# Shaping a minibinder against a Paracoccus DUF3168 protein

Our target is a DUF3168 domain-containing protein from Paracoccus, or possibly one domain of it. The site is a face of beta strands with loops alongside, which a 91-residue minibinder meets with its first two helices.

Target sequence: MTPDLAFQTAVRAALVPALAGLVEPSSIRTGTTRPESFPAVLMSISGIEITGRAAGGQIVAQLDAMLHVWSCDDDAETAQAIGATILRAVLDAPRASEIAFDAWHRPSLAWVADPAREALHGAVSLSAVVRWRE

Starting binder: GEERRERRRLLRTKLEALRYWKNIVRNDVEKAKRSGASKEKVRKLLRTAKRLKTRFEALKRQMDAEDREEVERDIRELDELIRELRELLRR

The two are predicted to dock like this:
Amino acid sequence: MTPDLAFQTAVRAALVPALAGLVEPSSIRTGTTRPESFPAVLMSISGIEITGRAAGGQIVAQLDAMLHVWSCDDDAETAQAIGATILRAVLDAPRASEIAFDAWHRPSLAWVADPAREALHGAVSLSAVVRWRE
Amino acid sequence: GEERRERRRLLRTKLEALRYWKNIVRNDVEKAKRSGASKEKVRKLLRTAKRLKTRFEALKRQMDAEDREEVERDIRELDELIRELRELLRR
């Protein structure tokens, strides 16, 4: 399993139960496109930068990712609940079996005006130091 | 200090959100070029791209010099997309 796939799997596994009743599991996924239905949480890896090696032939990298919250523009309460729930769910590093987290930085949430004027858009930044075996 | 680092982190989160939108606009421009989208759809996309540019400009003004140079590259790419949309309207 690649480190980006392992990271995304671990984060999704934390988000699905946390967002029960707020976001359908099928709408918590990877993607870089505007979702066709709301609400949705789309995850993307912004970058992976290898910074070194650790004992046992492990690779160490800085990993940055984004979670994009999409919600109907007439339901700010739901959007805010989703955002707050995500922040709580990713405050600490999720469990993962294929990668380890040497650092997990405090997540950041920002609300950004939708330039298409059709949705509420929240952005959560994730940043971690990860290690894995080749 | 700490307040400055936190403010920069927030501004960079907003930047990544705007870049996400830039990718959506880029993909929609490419689709419009391939499928021959209606002029109404192209006009709507052009309005979205212009509003997005305004938001990149506003974010740039809040950032330090190093981050501003980075955002200027994002704005240049968006200007190219706007030019492409205008060309589609002339067809």

The structures and binding effects we discuss are all computed, and none is an experimental result. In each round, a script makes one replacement in the best binder so far, the incumbent, and we compare the two.

## The strand face and its flanking loops

We begin with A17K, which is predicted to destabilize the complex greatly. Ala17, on the binder's first helix, rests against target Val112, whereas the lysine variant cannot be placed reliably. A long, charged side chain probably has no room here.

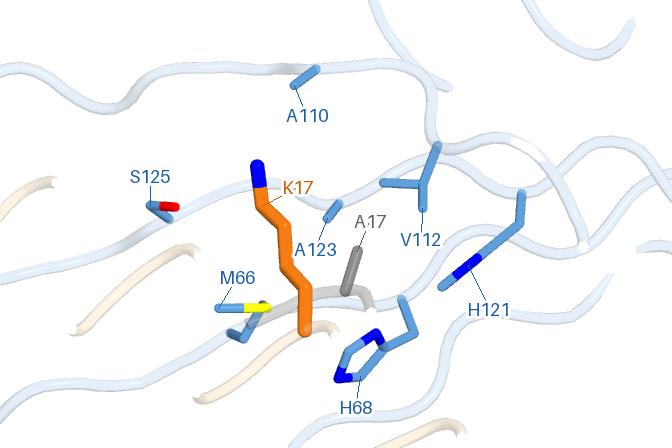
A17K near target His68, Val112 and His121, with the old side chain gray, the new one orange and target residues blue. Dashes in these pictures mark polar contacts in a single prediction; the text goes by what most predictions agree on, which may be fewer bonds.

Round two tries K44N, and predicted binding is reduced. Lys44, on the binder's second helix, forms a salt bridge with target Glu118. Asparagine leaves the binding geometry uncertain, perhaps because it lacks both the charge and the reach.

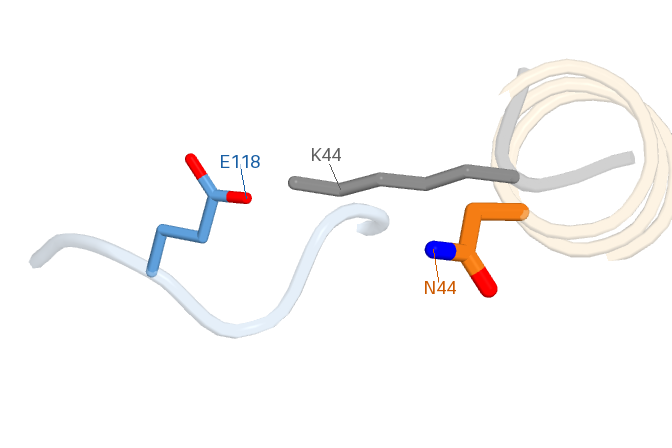
K44N beside target Glu118.

The replacement E6K is predicted to be harmless, with no clear gain. A first-helix salt bridge to target Arg106 gives way to neighboring positive charges, so this pairing seems to contribute little. We keep Glu6.

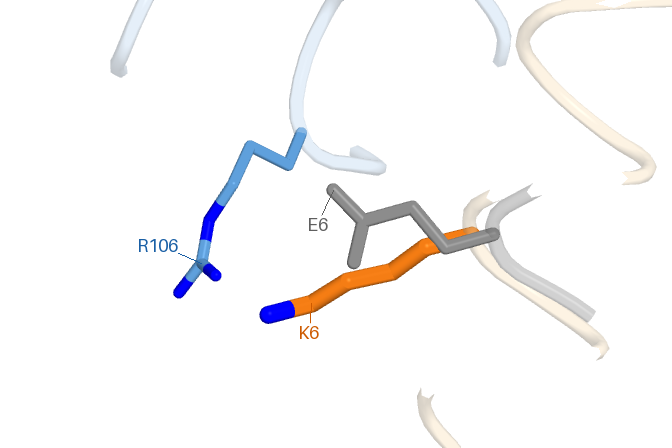
E6K beside target Arg106.

With R51E, the modelled interaction gets weaker. Binder Arg51, on the second helix, hydrogen-bonds to the backbone of target Pro115 and lies against Pro115 and Arg117. Glutamate might seem a better partner for Arg117, but it cannot donate that bond, and no dependable arrangement emerges.

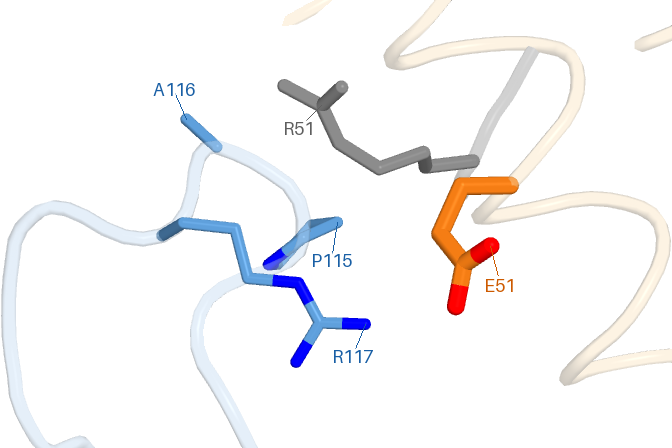
R51E with target Pro115, Ala116 and Arg117.

At the same position, R51S is predicted to be harmful, again leaving the placement uncertain. Since both acidic and small neutral side chains fall short, arginine's reach and backbone bond probably outweigh its repulsion from target Arg117.

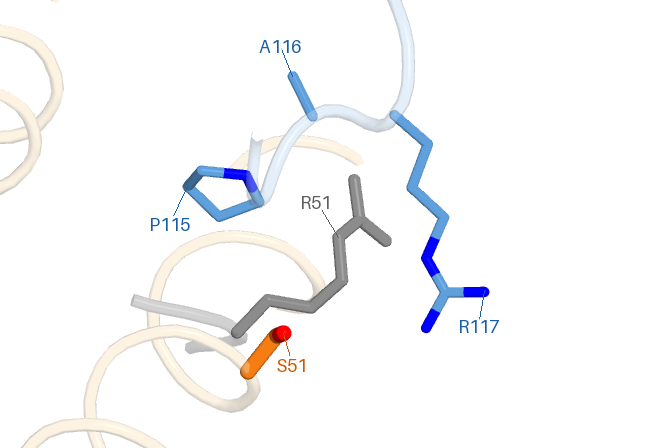
R51S with target Pro115, Ala116 and Arg117.

Next door, L52Y sharply reduces predicted binding. Binder Leu52 nestles against the ring of target Pro115, while tyrosine yields no trustworthy complex, plausibly because it is too bulky. The starting design remains the incumbent.

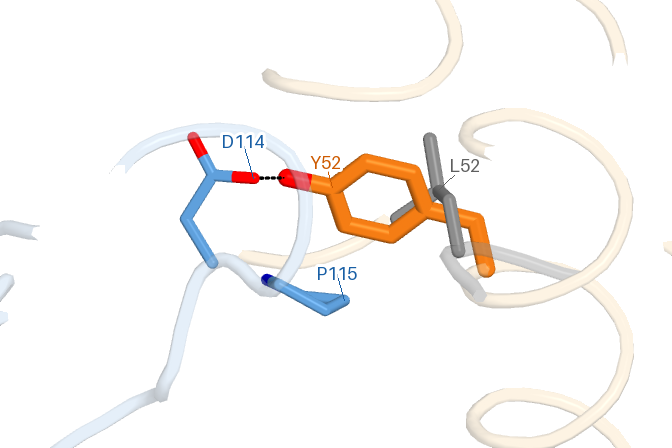
L52Y near target Asp114 and Pro115.

## Around Trp70, Val112 and Ala113 of the target

Round seven brings Y20L, which is predicted to stabilize the complex and becomes the incumbent. Tyr20, on the binder's first helix, contacts target Thr32, His68, Trp70 and His121, with hydrogen bonds to Trp70 and the Thr33 backbone. Leucine gives up those bonds but keeps Thr32, His68 and Trp70 as neighbors, and binder Leu18 now reaches target Val112. A more compact nonpolar group may let the helix settle better.

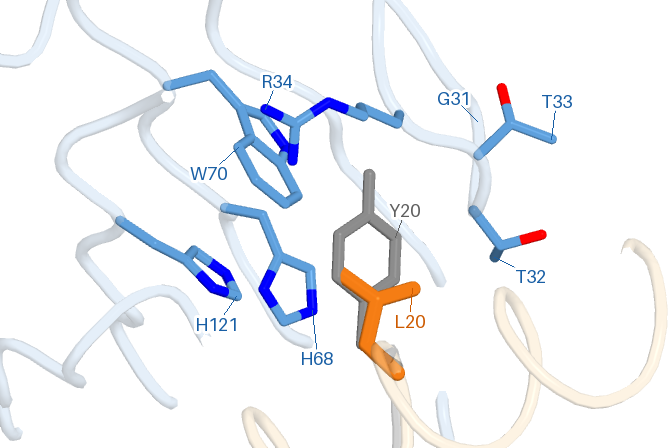
Y20L among target Thr32, Thr33, His68, Trp70 and His121.

We follow with L20A, and the modelled interaction gets much weaker. Alanine loses target Trp70 and only grazes Thr32, His68 and His121. It probably leaves empty the space that leucine fills.

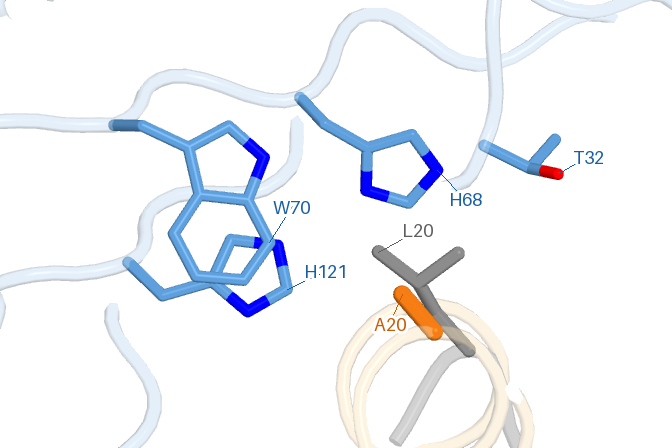
L20A among target Thr32, His68, Trp70 and His121.

For A17G, predicted binding is improved, and we carry it forward. Where alanine presses on target Val112, glycine just skims it, along with His68, His121 and Ala123. Binder Thr13 gains contact with target Ser108 and Val124, although binder Ile24 loses target Arg34. Glycine usually costs helix stability, but here it may allow a closer approach, which also fits the lysine result.

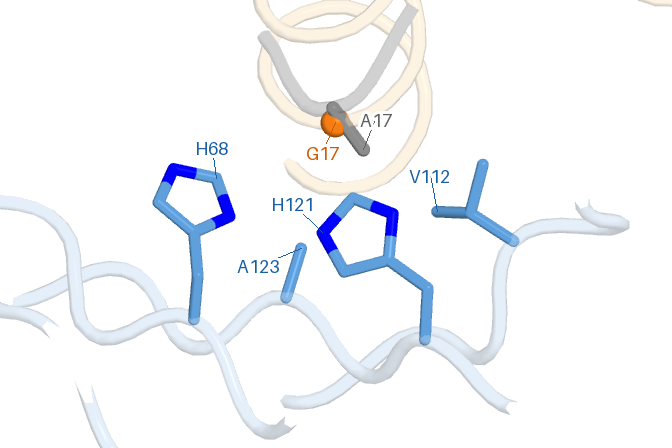
A17G facing target His68, Val112, His121 and Ala123.

R55Q, on the second helix, is predicted to be helpful and joins the incumbent. Binder Arg55 hydrogen-bonds to the backbone of target Ala113 and Asp114, but now also sits near target Arg117. Glutamine keeps the Ala113 bond and drops the one to Asp114. Relief from charge repulsion may explain the gain.

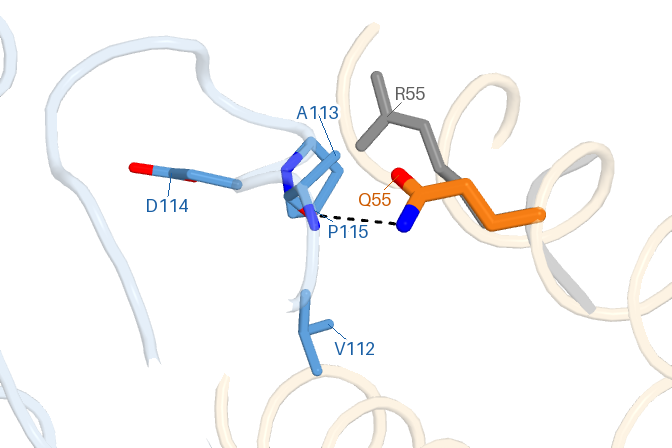
R55Q alongside target Ala113, Asp114 and Pro115.

Round eleven, L20Q, is predicted to destabilize the complex. The incumbent's leucine by now touches target Thr32, His68, Trp70 and His121. Glutamine adds a hydrogen bond to the Thr32 backbone but loses Trp70. As with tyrosine, polar bonding seems worth less here than a good nonpolar fit.

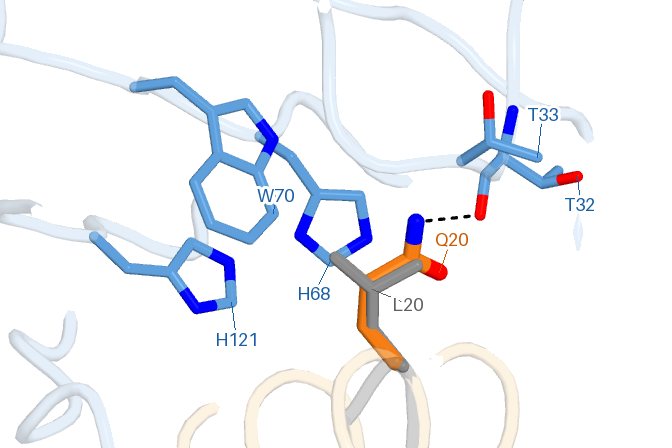
L20Q among target Thr32, His68, Trp70 and His121.

With W21H, the modelled interaction gets stronger, giving us a new incumbent. On the binder's first helix, histidine does what tryptophan does, touching target Trp70, Asp114 and Pro115 and hydrogen-bonding to His121. The smaller ring may fit more easily, but the contacts do not explain the gain.

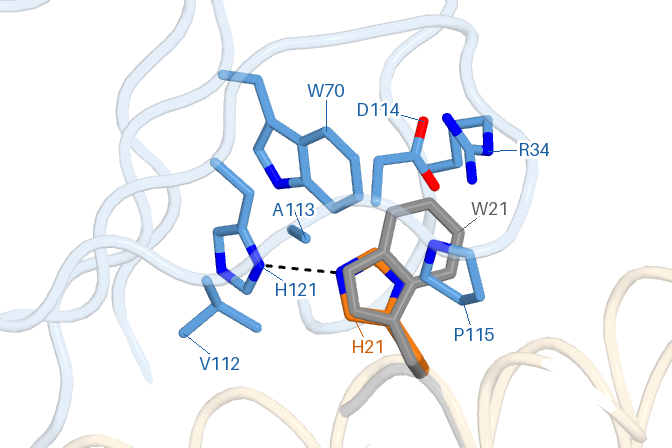
W21H among target Trp70, Asp114, Pro115 and His121.

## The edge at target Arg106

Predicted binding is essentially unchanged by E6L. Binder Glu6 loses its salt bridge to target Arg106, and leucine finds no lasting partner. A likely reading is that surrounding water weakens charge pairing at this edge. The incumbent stands.

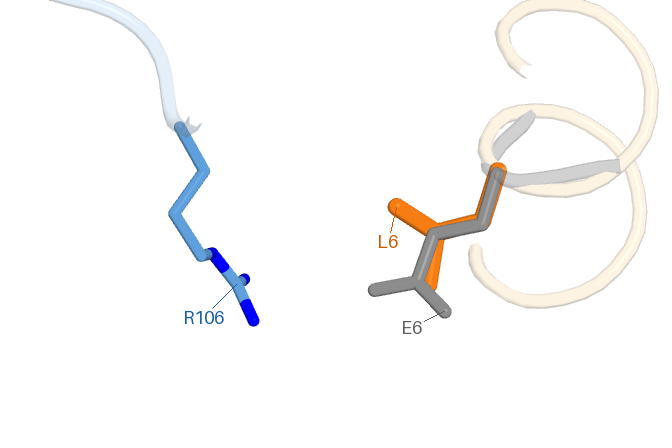
E6L beside target Arg106.

We then revisit E6K in the current incumbent, where it is again predicted to be harmless. This time lysine makes no persistent target contact, and binder Arg9 is no longer close to target Arg106. With no net advantage, Glu6 stays.

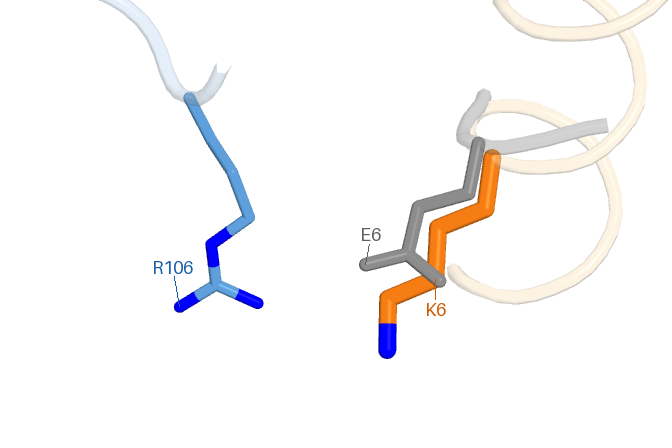
E6K in the updated binder, beside target Arg106.

Under E2N, the modelled interaction stays about the same. Glu2, at the tip of the binder's first helix, merely brushes target Arg106, and asparagine holds no contact. There is apparently little to lose, and we keep the glutamate.

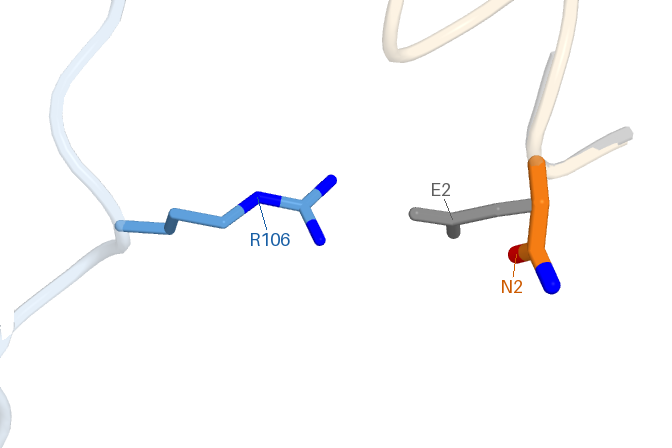
E2N near target Arg106.

## The target's Pro115 loop and adjoining strands

Round sixteen, L52F, is predicted to be very harmful. Like leucine, phenylalanine meets target Pro115, but binder Arg51 loses its packing against that proline. Binder Thr48 and Leu20 also lose target Ala116 and His121, respectively, though binder Lys14 gains target Ala110. Together with the tyrosine result, this suggests that an aromatic ring disturbs the surrounding fit.

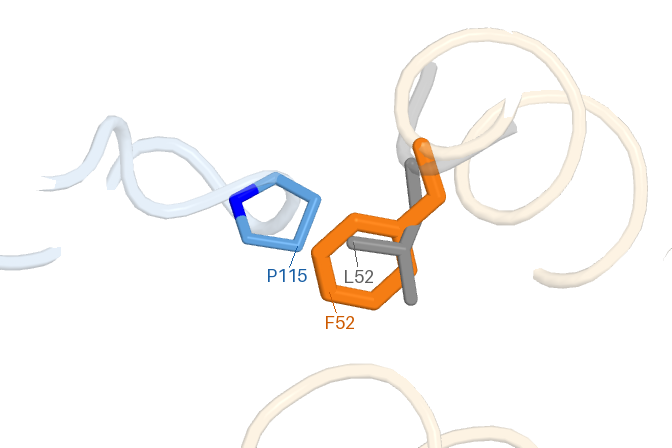
L52F against target Pro115.

Q55Y leaves predicted binding about level. Tyrosine trades glutamine's hydrogen bond to the target Ala113 backbone for packing against Ala113 and Pro115. The two may compensate, and both side chains avoid arginine's positive charge. Gln55 stays.

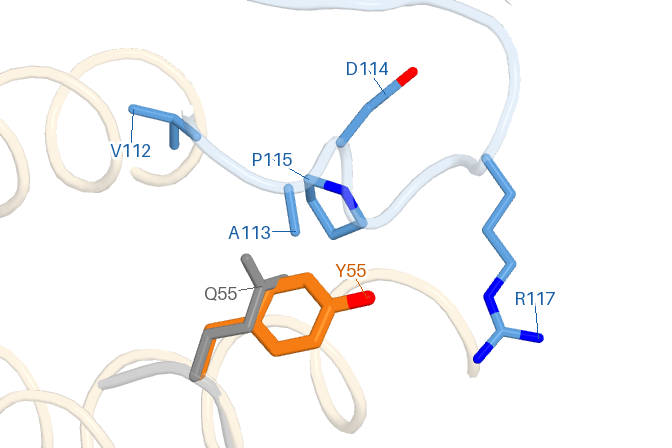
Q55Y alongside target Ala113, Pro115 and Arg117.

On the first helix, E16R is predicted to be harmless but no help, so we retain Glu16. Both side chains lie against target Met66. That contact probably uses their hydrocarbon stems, whichever charge sits at the tip.

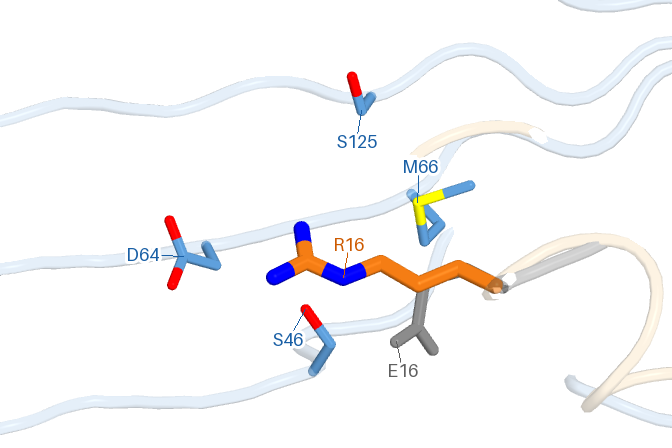
E16R near target Asp64, Met66 and Ser125.

With K14V, predicted binding is practically unchanged. Binder Lys14 only lightly meets target Ala110, Trp111 and Val112, and valine is similarly marginal against Ala110 and Val112. The added hydrophobic character seems to find little use, and the incumbent stands.

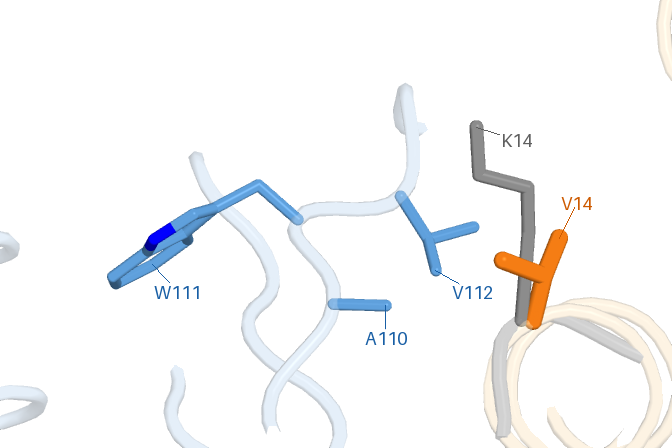
K14V near target Ala110, Trp111 and Val112.

## The resulting interface

The best design overall carries A17G+Y20L+W21H+R55Q. Its predicted binding is greatly improved over the start, and its interface is modelled with confidence.

Final binder: GEERRERRRLLRTKLEGLRLHKNIVRNDVEKAKRSGASKEKVRKLLRTAKRLKTQFEALKRQMDAEDREEVERDIRELDELIRELRELLRR

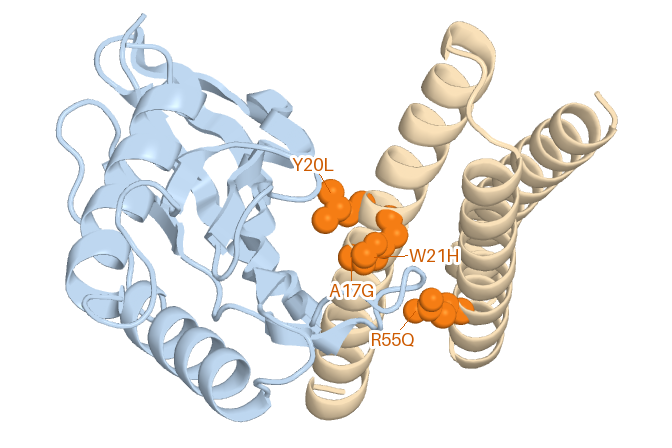
The final complex, with the target pale blue, the binder pale orange and side chains that differ from the start as orange spheres.

So what does this target want? On the binder's first helix, the predictions favor a close fit: glycine at position 17, a medium nonpolar side chain such as leucine at 20 against target His68 and Trp70, and histidine at 21, bonding to target His121. Binder Thr13 hydrogen-bonds to target Ser108 and Ser125, though no replacement tests its importance.

On the second helix, they favor Lys44 paired with target Glu118, Arg51 reaching the target Pro115 backbone, and Leu52 against that proline's ring. Binder position 55 prefers a neutral side chain to arginine, with glutamine and tyrosine faring alike. Positions 2, 6, 14 and 16 tolerate the replacements tried.

The modelled results argue against lysine at binder position 17, alanine or glutamine at 20, and aromatic rings at 52, and against trading Lys44 or Arg51 for the shorter side chains tried. Across the center of this site, they appear to favor side chains that fill the available space without crowding it.